The target was a bacterial cysteine methyltransferase.

Target sequence: MSAAGKKRVQRIRDVVARIPLGKVASYGIVADLAGYPRHARFVGRALGESSDGRSVPWHRVINAQGRIAFPRDSECFAEQSQRLSSEGVTVVAGRIDMTEFSWQPSLDEMLWGPDPVAF

Starting binder sequence: NEAKRAQLEKMIKTIEYLLDLIEEREKVAKEEMSEEDKKLFETLKEILREVKKFLSSLQEKGLFLTPEEAEIVMNILRSVLASFLEWVRRMNQ

Co-folded model of the target and the binder:
Amino acid sequence: MSAAGKKRVQRIRDVVARIPLGKVASYGIVADLAGYPRHARFVGRALGESSDGRSVPWHRVINAQGRIAFPRDSECFAEQSQRLSSEGVTVVAGRIDMTEFSWQPSLDEMLWGPDPVAF
Amino acid sequence: NEAKRAQLEKMIKTIEYLLDLIEEREKVAKEEMSEEDKKLFETLKEILREVKKFLSSLQEKGLFLTPEEAEIVMNILRSVLASFLEWVRRMNQ
Repeated sequence: MSAAGKKRVQRIRDVVARIPLGKVASYGIVADLAGYPRHARFVGRALGESSDGRSVPWHRVINAQGRIAFPRDSECFAEQSQRLSSEGVTVVAGRIDMTEFSWQPSLDEMLWGPDPVAF
Repeated sequence: NEAKRAQLEKMIKTIEYLLDLIEEREKVAKEEMSEEDKKLFETLKEILREVKKFLSSLQEKGLFLTPEEAEIVMNILRSVLASFLEWVRRMNQ
């Protein structure tokens, strides 16, 4: 994988790592926030790549329709559903209410993460 | 003043992150960017470089941001990020 491709994967994984417990983001929104508009497919690939030994909260990433992208009878679907439910995200037949659970980061949250800089 | 030193370091790291973000997007989106977008990105990078230069100067001298200076820097970084995100929004239309 090229140096540029490796950097792209890390940026996307950094965005995913910032999604708060109890919130979700679509593949498209993650791509947008990582600076790759119209390239949602990069997110799926990035979540499947080898990591630096850290896991990222891949389970918080869902499709634009508010549904888990894995087939309903798959182990990945069951695992993602369980992880989201354990975080307080209501999952009904693989669907999540995006009005309630969609991540809407502030500019400060995007700049500094969940802990604001004290000034 | 360890806390104030860490604060300055975090601002510099955030600026480096924003510079890297903008530069990478220029490479990926080059064919999709208008001349106005390219000029915007150059302006944003120039602003970030100047703020980094100022912060690095304070760091070298063992100085810290005043609360007033910190708020100005924070507002600049918010504006840079907001401008970048507006570009992302336009790209999605």

All structures and binding effects described here were predicted by computation, and none was measured in an experiment.

The first variant, E24D/A29M, gave a large predicted gain over the starting design and became the reference. In the binder's first helix, E24 had packed against target R11 and Y36, with a salt bridge to R11 and a hydrogen bond to Y36. The shorter D24 kept only the salt bridge, while M29 grazed target R38, where alanine had made no steady contact. Binder Y17 and L21 now packed on R11, although some packing elsewhere was lost. A closer fit around R11 may have helped, but neither change was tested alone.

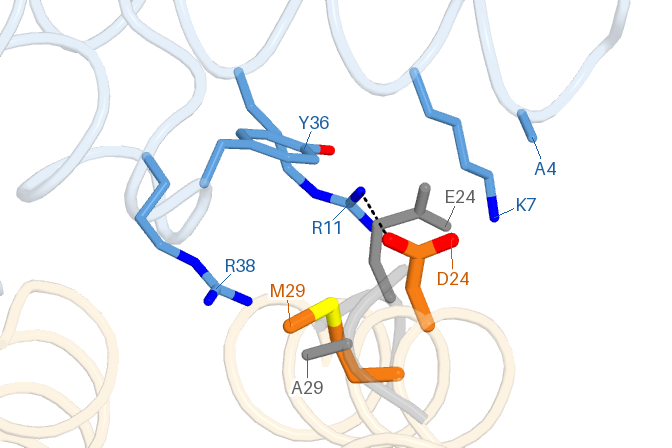
E24D/A29M near target K7, R11, Y36 and R38, with old side chains in gray, new ones in orange and target residues in blue. Throughout, dashed lines are the polar contacts of just the one model drawn; the text follows the consensus of the predictions, so the two can differ.

With D20S/A82E, computed binding went down sharply, and the reference stayed. Binder D20 had formed salt bridges with target K7 and R11, which the uncharged serine replaced with hydrogen bonds. In the third helix, E82 packed on target L107 as alanine had. Losing the charge pairing was a plausible cause, though the new glutamate may also have been unfavorable beside a leucine.

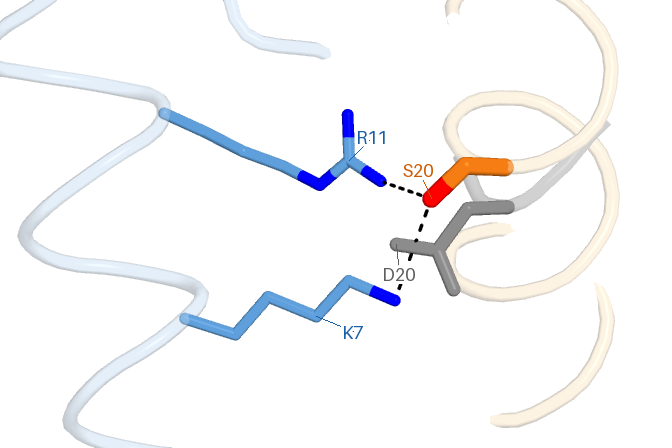
D20S with target K7 and R11.

T14V/L77F was far inferior by the score and was dropped. V14 still packed on target W112, but F77 touched only target L111, whereas leucine had also reached W112. Binder Q7 and K10 lost their hydrogen bonds to the backbone of target A118 and W112, respectively. The bulky ring may have disturbed the fit along this stretch, although the pair could not establish that.

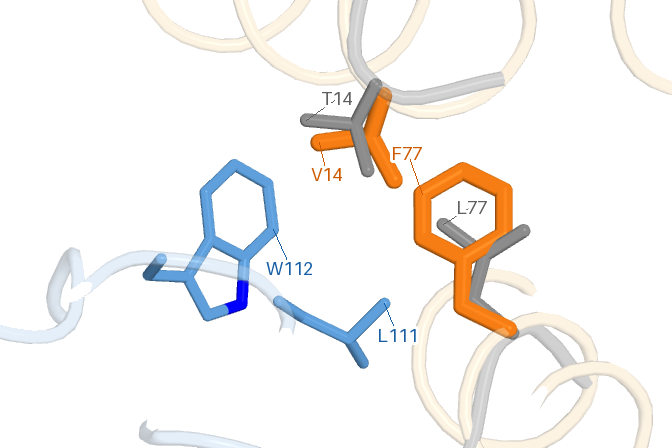
T14V/L77F with target L111 and W112.

R25D/R78W brought a large predicted loss and was set aside. Binder R25 had lain against target Y36, and R78 had packed on target L107 while forming a salt bridge with D108. Aspartate lacks arginine's reach, and tryptophan cannot pair charges with an acid. Either might have mattered, but the variant could not be placed reliably on the target, so its contacts were unknown.

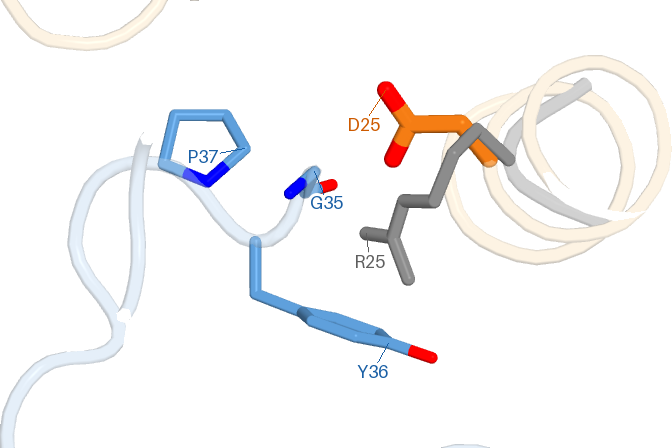
R25D beside target G35, Y36 and P37, with the variant laid onto the earlier design's pose.

M29A/P67R was predicted to be harmful and was not kept. Restoring alanine removed the binder's faint touch on target R38, and position 67, in the third helix, made no steady contact as either proline or arginine. Binder Y17 also came off target R11, and N92 off target P37. The effect may have been indirect, since the changed positions' own contacts explained little.

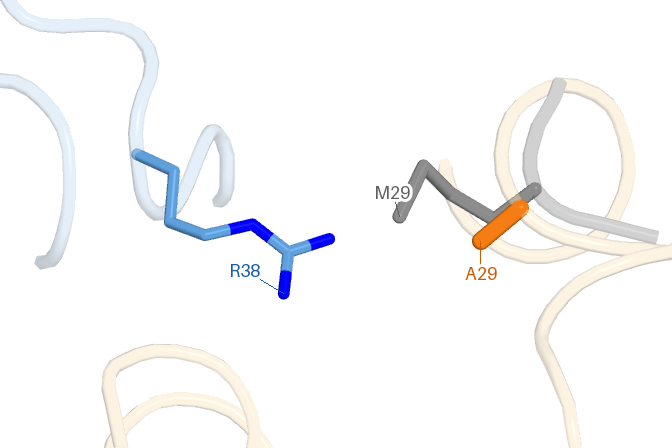
M29A near target R38.

For T14Y, computed binding went down, so threonine remained. T14 had packed on target W112, whereas the tyrosine rested on L111 instead, and binder K10 lost its packing on target V117. A large aromatic side chain apparently suited the space beside W112 less well than a small one.

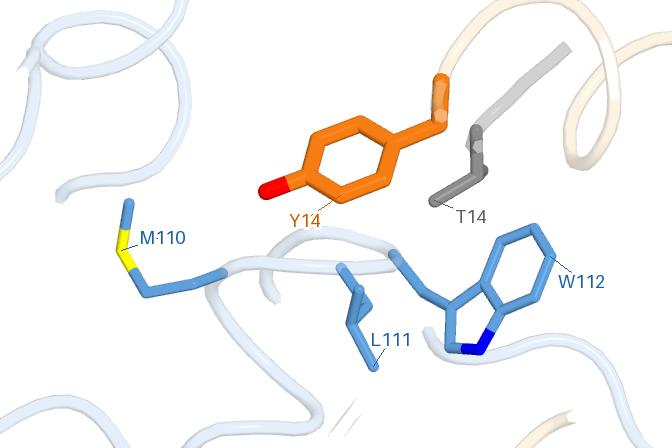
T14Y with target M110, L111 and W112.

L85Y was superior by the score and became the new reference, carrying E24D/A29M with it. In the binder's third helix, L85 had only brushed target D32, L33 and L107. Tyrosine packed on target L33, L107 and M110 and hydrogen-bonded to the backbone of L33. Its ring probably filled a hydrophobic space that leucine had left open, with the hydroxyl well suited to a backbone partner. This seemed to outweigh the loss of packing by binder D20 on target K7 and by binder A70 on target F119.

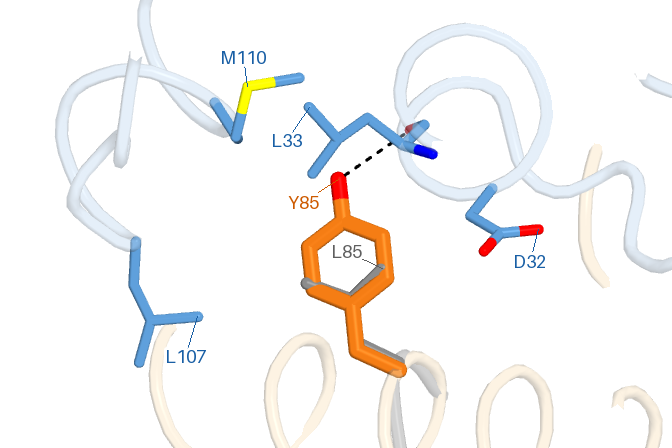
L85Y among target D32, L33, L107 and M110.

D20E was predicted to be harmless but offered no advantage, so the reference kept D20. Glutamate preserved the binder's salt bridges to target K7 and R11. These long, flexible basic side chains could presumably adjust to an acid of either length.

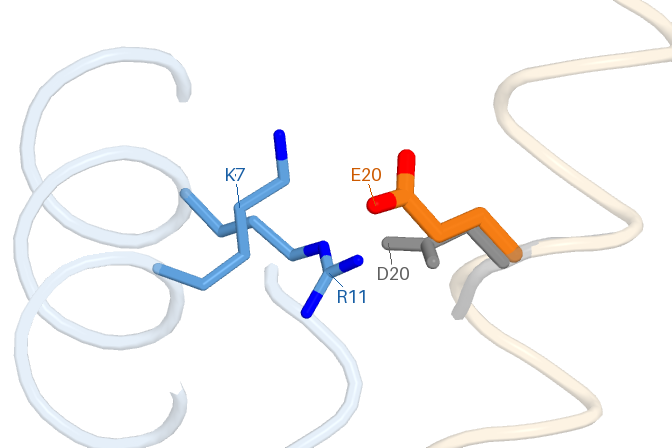
D20E with target K7 and R11.

T14V alone left computed binding about level and was not adopted. Valine, close to threonine in size and shape, kept the packing on target W112 and added L111. The threonine hydroxyl therefore seemed dispensable. This also pointed toward L77F, or the combination, as the source of the earlier T14V/L77F loss, though the reference had since acquired Y85.

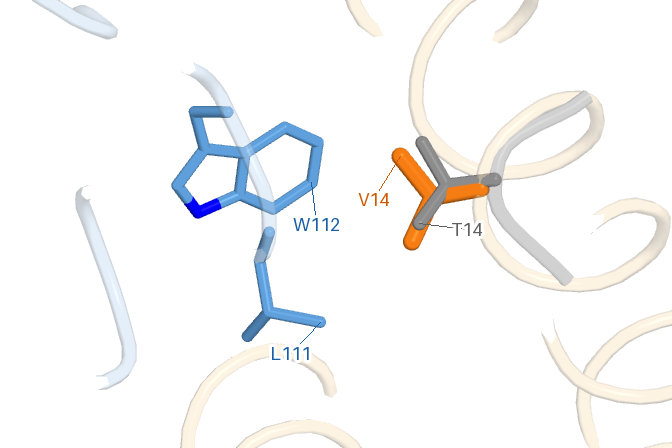
T14V with target L111 and W112.

A82T produced neither a predicted gain nor a loss, and alanine stayed. A82 had packed on target L107, which threonine only skimmed. Elsewhere, binder T14 gained a hydrogen bond to the backbone of target L111, and binder A70 and V88 packed on target F119 and G35, respectively. The added contacts brought no net benefit.

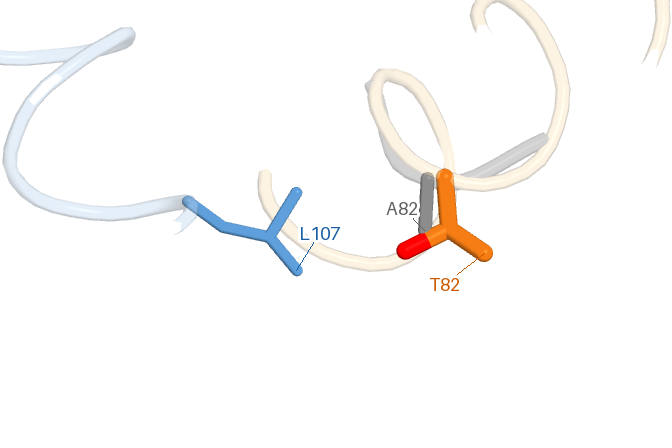
A82T beside target L107.

T14V/D20E was on a par with the reference by the score and did not replace it. V14 again packed on target L111 and W112, while E20 kept the salt bridge to target K7 but lost the one to R11. Changes that had been neutral separately stayed neutral together, suggesting that the acid at position 20 did not need every pairing.

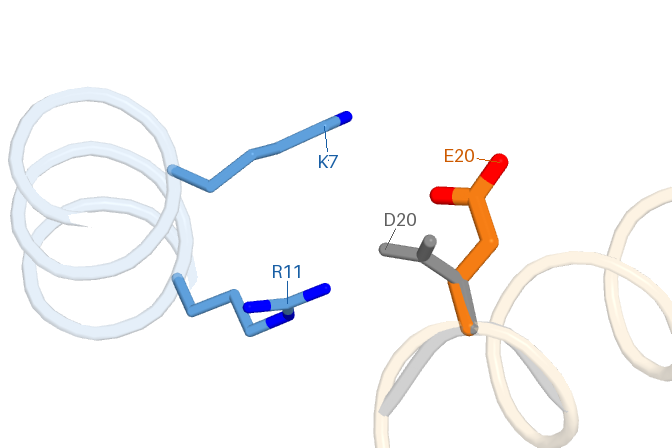
D20E with target K7 and R11.

Computed binding fell steeply with L81A/F84V, which was discarded. In the binder's third helix, L81 had packed on target L107, M110 and L111, and F84 had covered target G35, a loop residue with no side chain to keep a ring away from its backbone. No dependable pose emerged for the variant. Shrinking both residues probably removed too much hydrophobic surface, but their shares could not be separated.

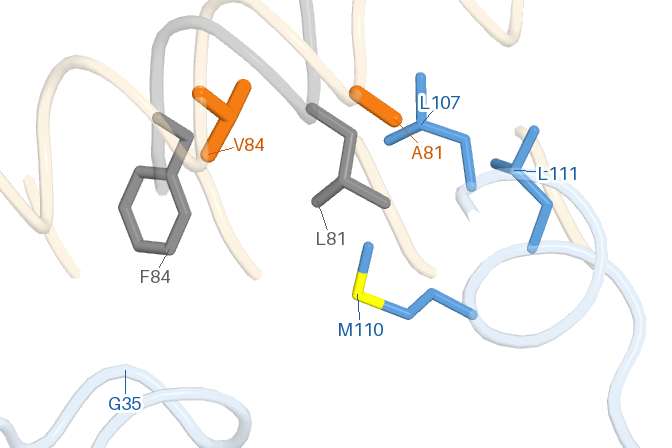
L81A/F84V with target G35, L107, M110 and L111.

A82Q was predicted to be neutral, and the reference was unchanged. Glutamine packed on target L107 just as alanine had, so this binder position seemed to have room for a longer polar side chain. Size was thus an unlikely reason for the D20S/A82E loss, leaving the charge removed at 20 or added at 82 as the likelier explanation.

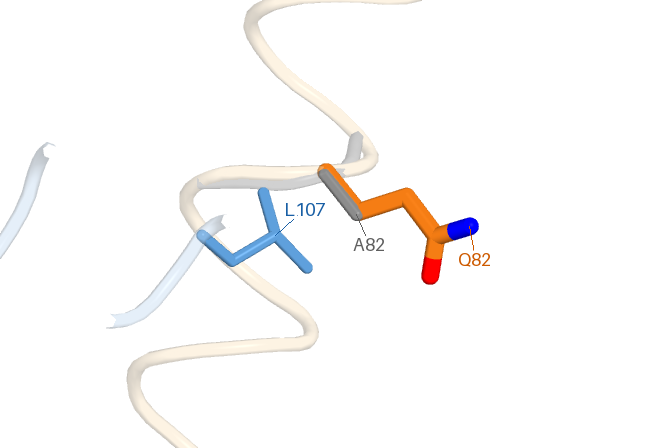
A82Q beside target L107.

L77Q made no real difference to computed binding and was not carried forward. Glutamine retained leucine's packing on target L111 and W112 and added a hydrogen bond to W112. Other contacts shifted, with binder L18 reaching L111 while Y17 and L21 left target R11. The hydrogen bond may have offset the cost of a polar group in a hydrophobic setting. Staying against W112, which F77 had not done, perhaps mattered more here than being nonpolar.

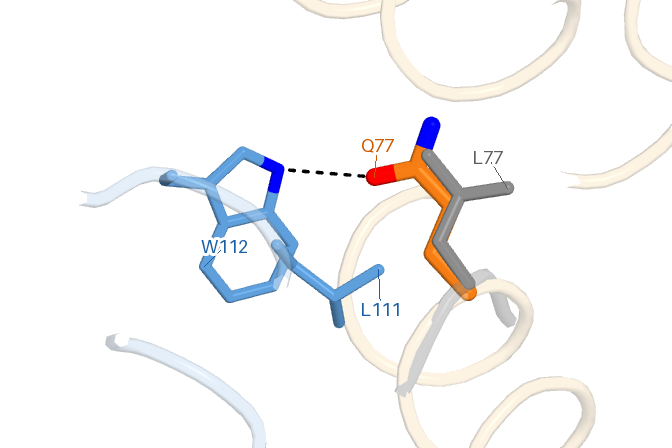
L77Q with target L111 and W112.

L81I was predicted to be strongly harmful, and leucine was retained. Isoleucine still packed on target L107 and L111 but no longer on M110, and binder Y85 lost its contact with L107. The two amino acids have the same volume, but isoleucine branches closer to the backbone and is somewhat less comfortable in a helix. This isolated change suggested that the site depended on leucine's shape as well as its hydrophobicity.

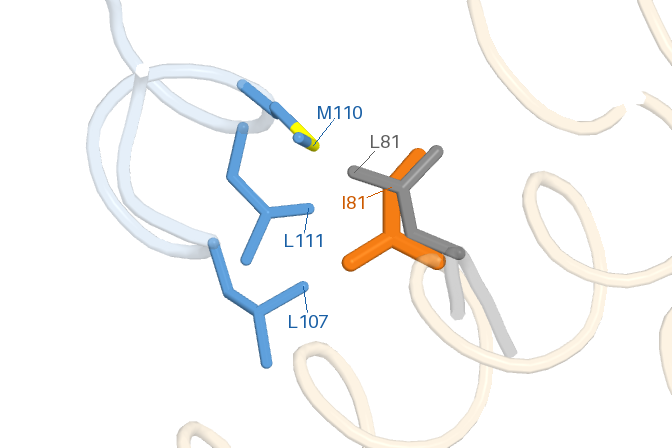
L81I with target L107, M110 and L111.

K10R/D20M resulted in a large predicted loss and was rejected. Binder K10 had hydrogen-bonded to the backbone of target W112 and packed on W112 and F119, while D20 had paired with target K7 and R11. The variant's placement was too uncertain to show new contacts. Methionine cannot form salt bridges, so the result echoed the variant containing D20S, but arginine's broader tip could also have fitted poorly at position 10.

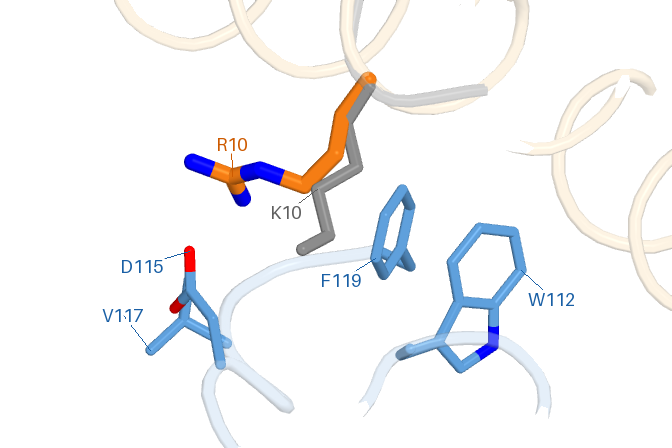
K10R near target W112, D115, V117 and F119, with the variant laid onto the earlier design's pose.

With M74Y, computed binding held steady, so methionine stayed. M74, in the binder's third helix, had made only glancing contact with target W112. Tyrosine packed on both W112 and F119, and binder R78 gained packing on target D108. Aromatic neighbors generally suit a tyrosine, and the contacts did not explain why no gain followed.

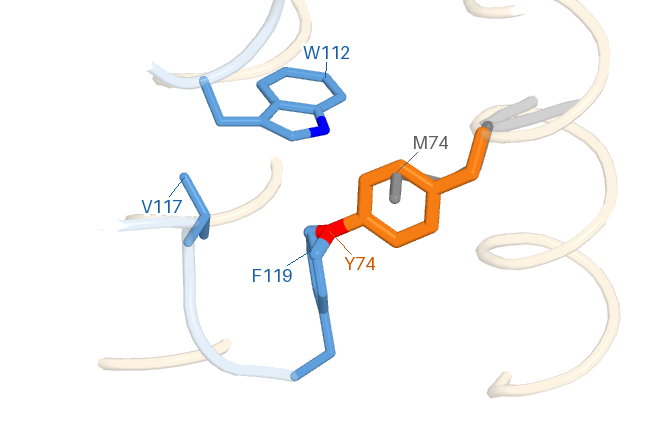
M74Y with target W112, V117 and F119.

L21I was comparable to the reference by the score and was not taken up. In the binder's first helix, isoleucine kept leucine's packing on target R11 and G35 and also reached Y36. The same substitution had been costly in the predictions at position 81, so this site, bordered by a flexible arginine and a loop, appeared more forgiving of shape.

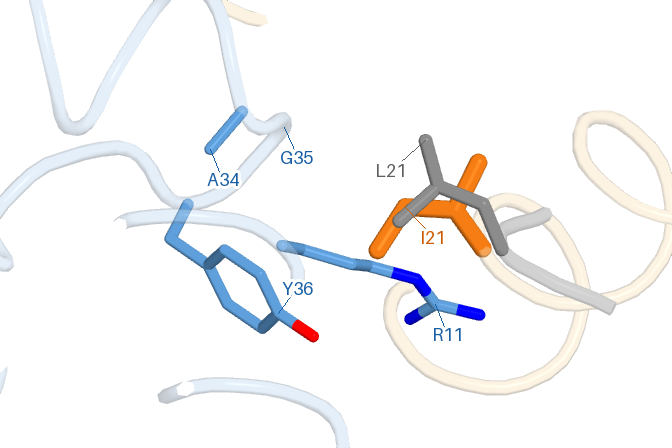
L21I with target R11, A34, G35 and Y36.

The best design overall was E24D/A29M/L85Y, which had a confidently modelled interface and a large predicted gain over the start.

Final binder sequence: NEAKRAQLEKMIKTIEYLLDLIEDREKVMKEEMSEEDKKLFETLKEILREVKKFLSSLQEKGLFLTPEEAEIVMNILRSVLASFYEWVRRMNQ

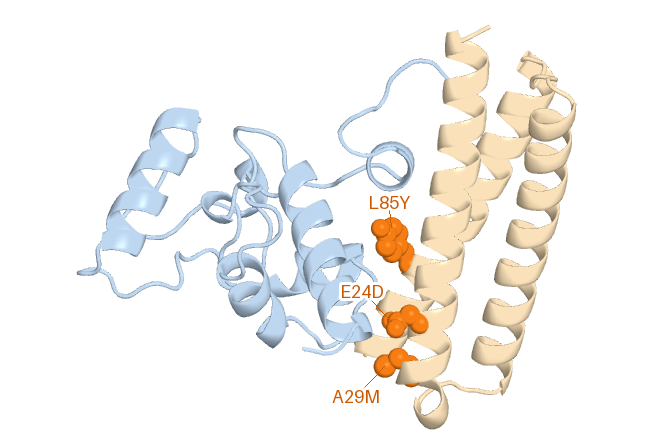
The whole final complex, with the target in pale blue, the binder in pale orange and the side chains that differ from the start as orange spheres.

The predictions favored a binder whose third helix fitted closely against the target's hydrophobic L33, L107, M110 and L111. The clearest preferences were leucine at binder position 81 and tyrosine at 85, where a ring could pack while a hydrogen bond reached the backbone of L33. Around target W112, they favored a small threonine or valine at binder 14 and leucine or glutamine at 77. Binder 21, 74 and 82 tolerated the uncharged replacements tried.

Opposite target K7 and R11, the predictions favored an acid of either length at binder 20, although its removal was only tested alongside other changes. D24 and M29 were supported as a pair. Binder K10 at target W112, R25 on Y36, R78 paired with D108 and F84 over G35 also appeared worth preserving, again on evidence from paired changes.

The predictions argued against isoleucine at 81 and tyrosine at 14 and, less directly, against phenylalanine at 77, shrinking 81 and 84 together, or giving up the binder's charge pairs with K7, R11 and D108. Extra contacts alone were often not enough to raise computed binding.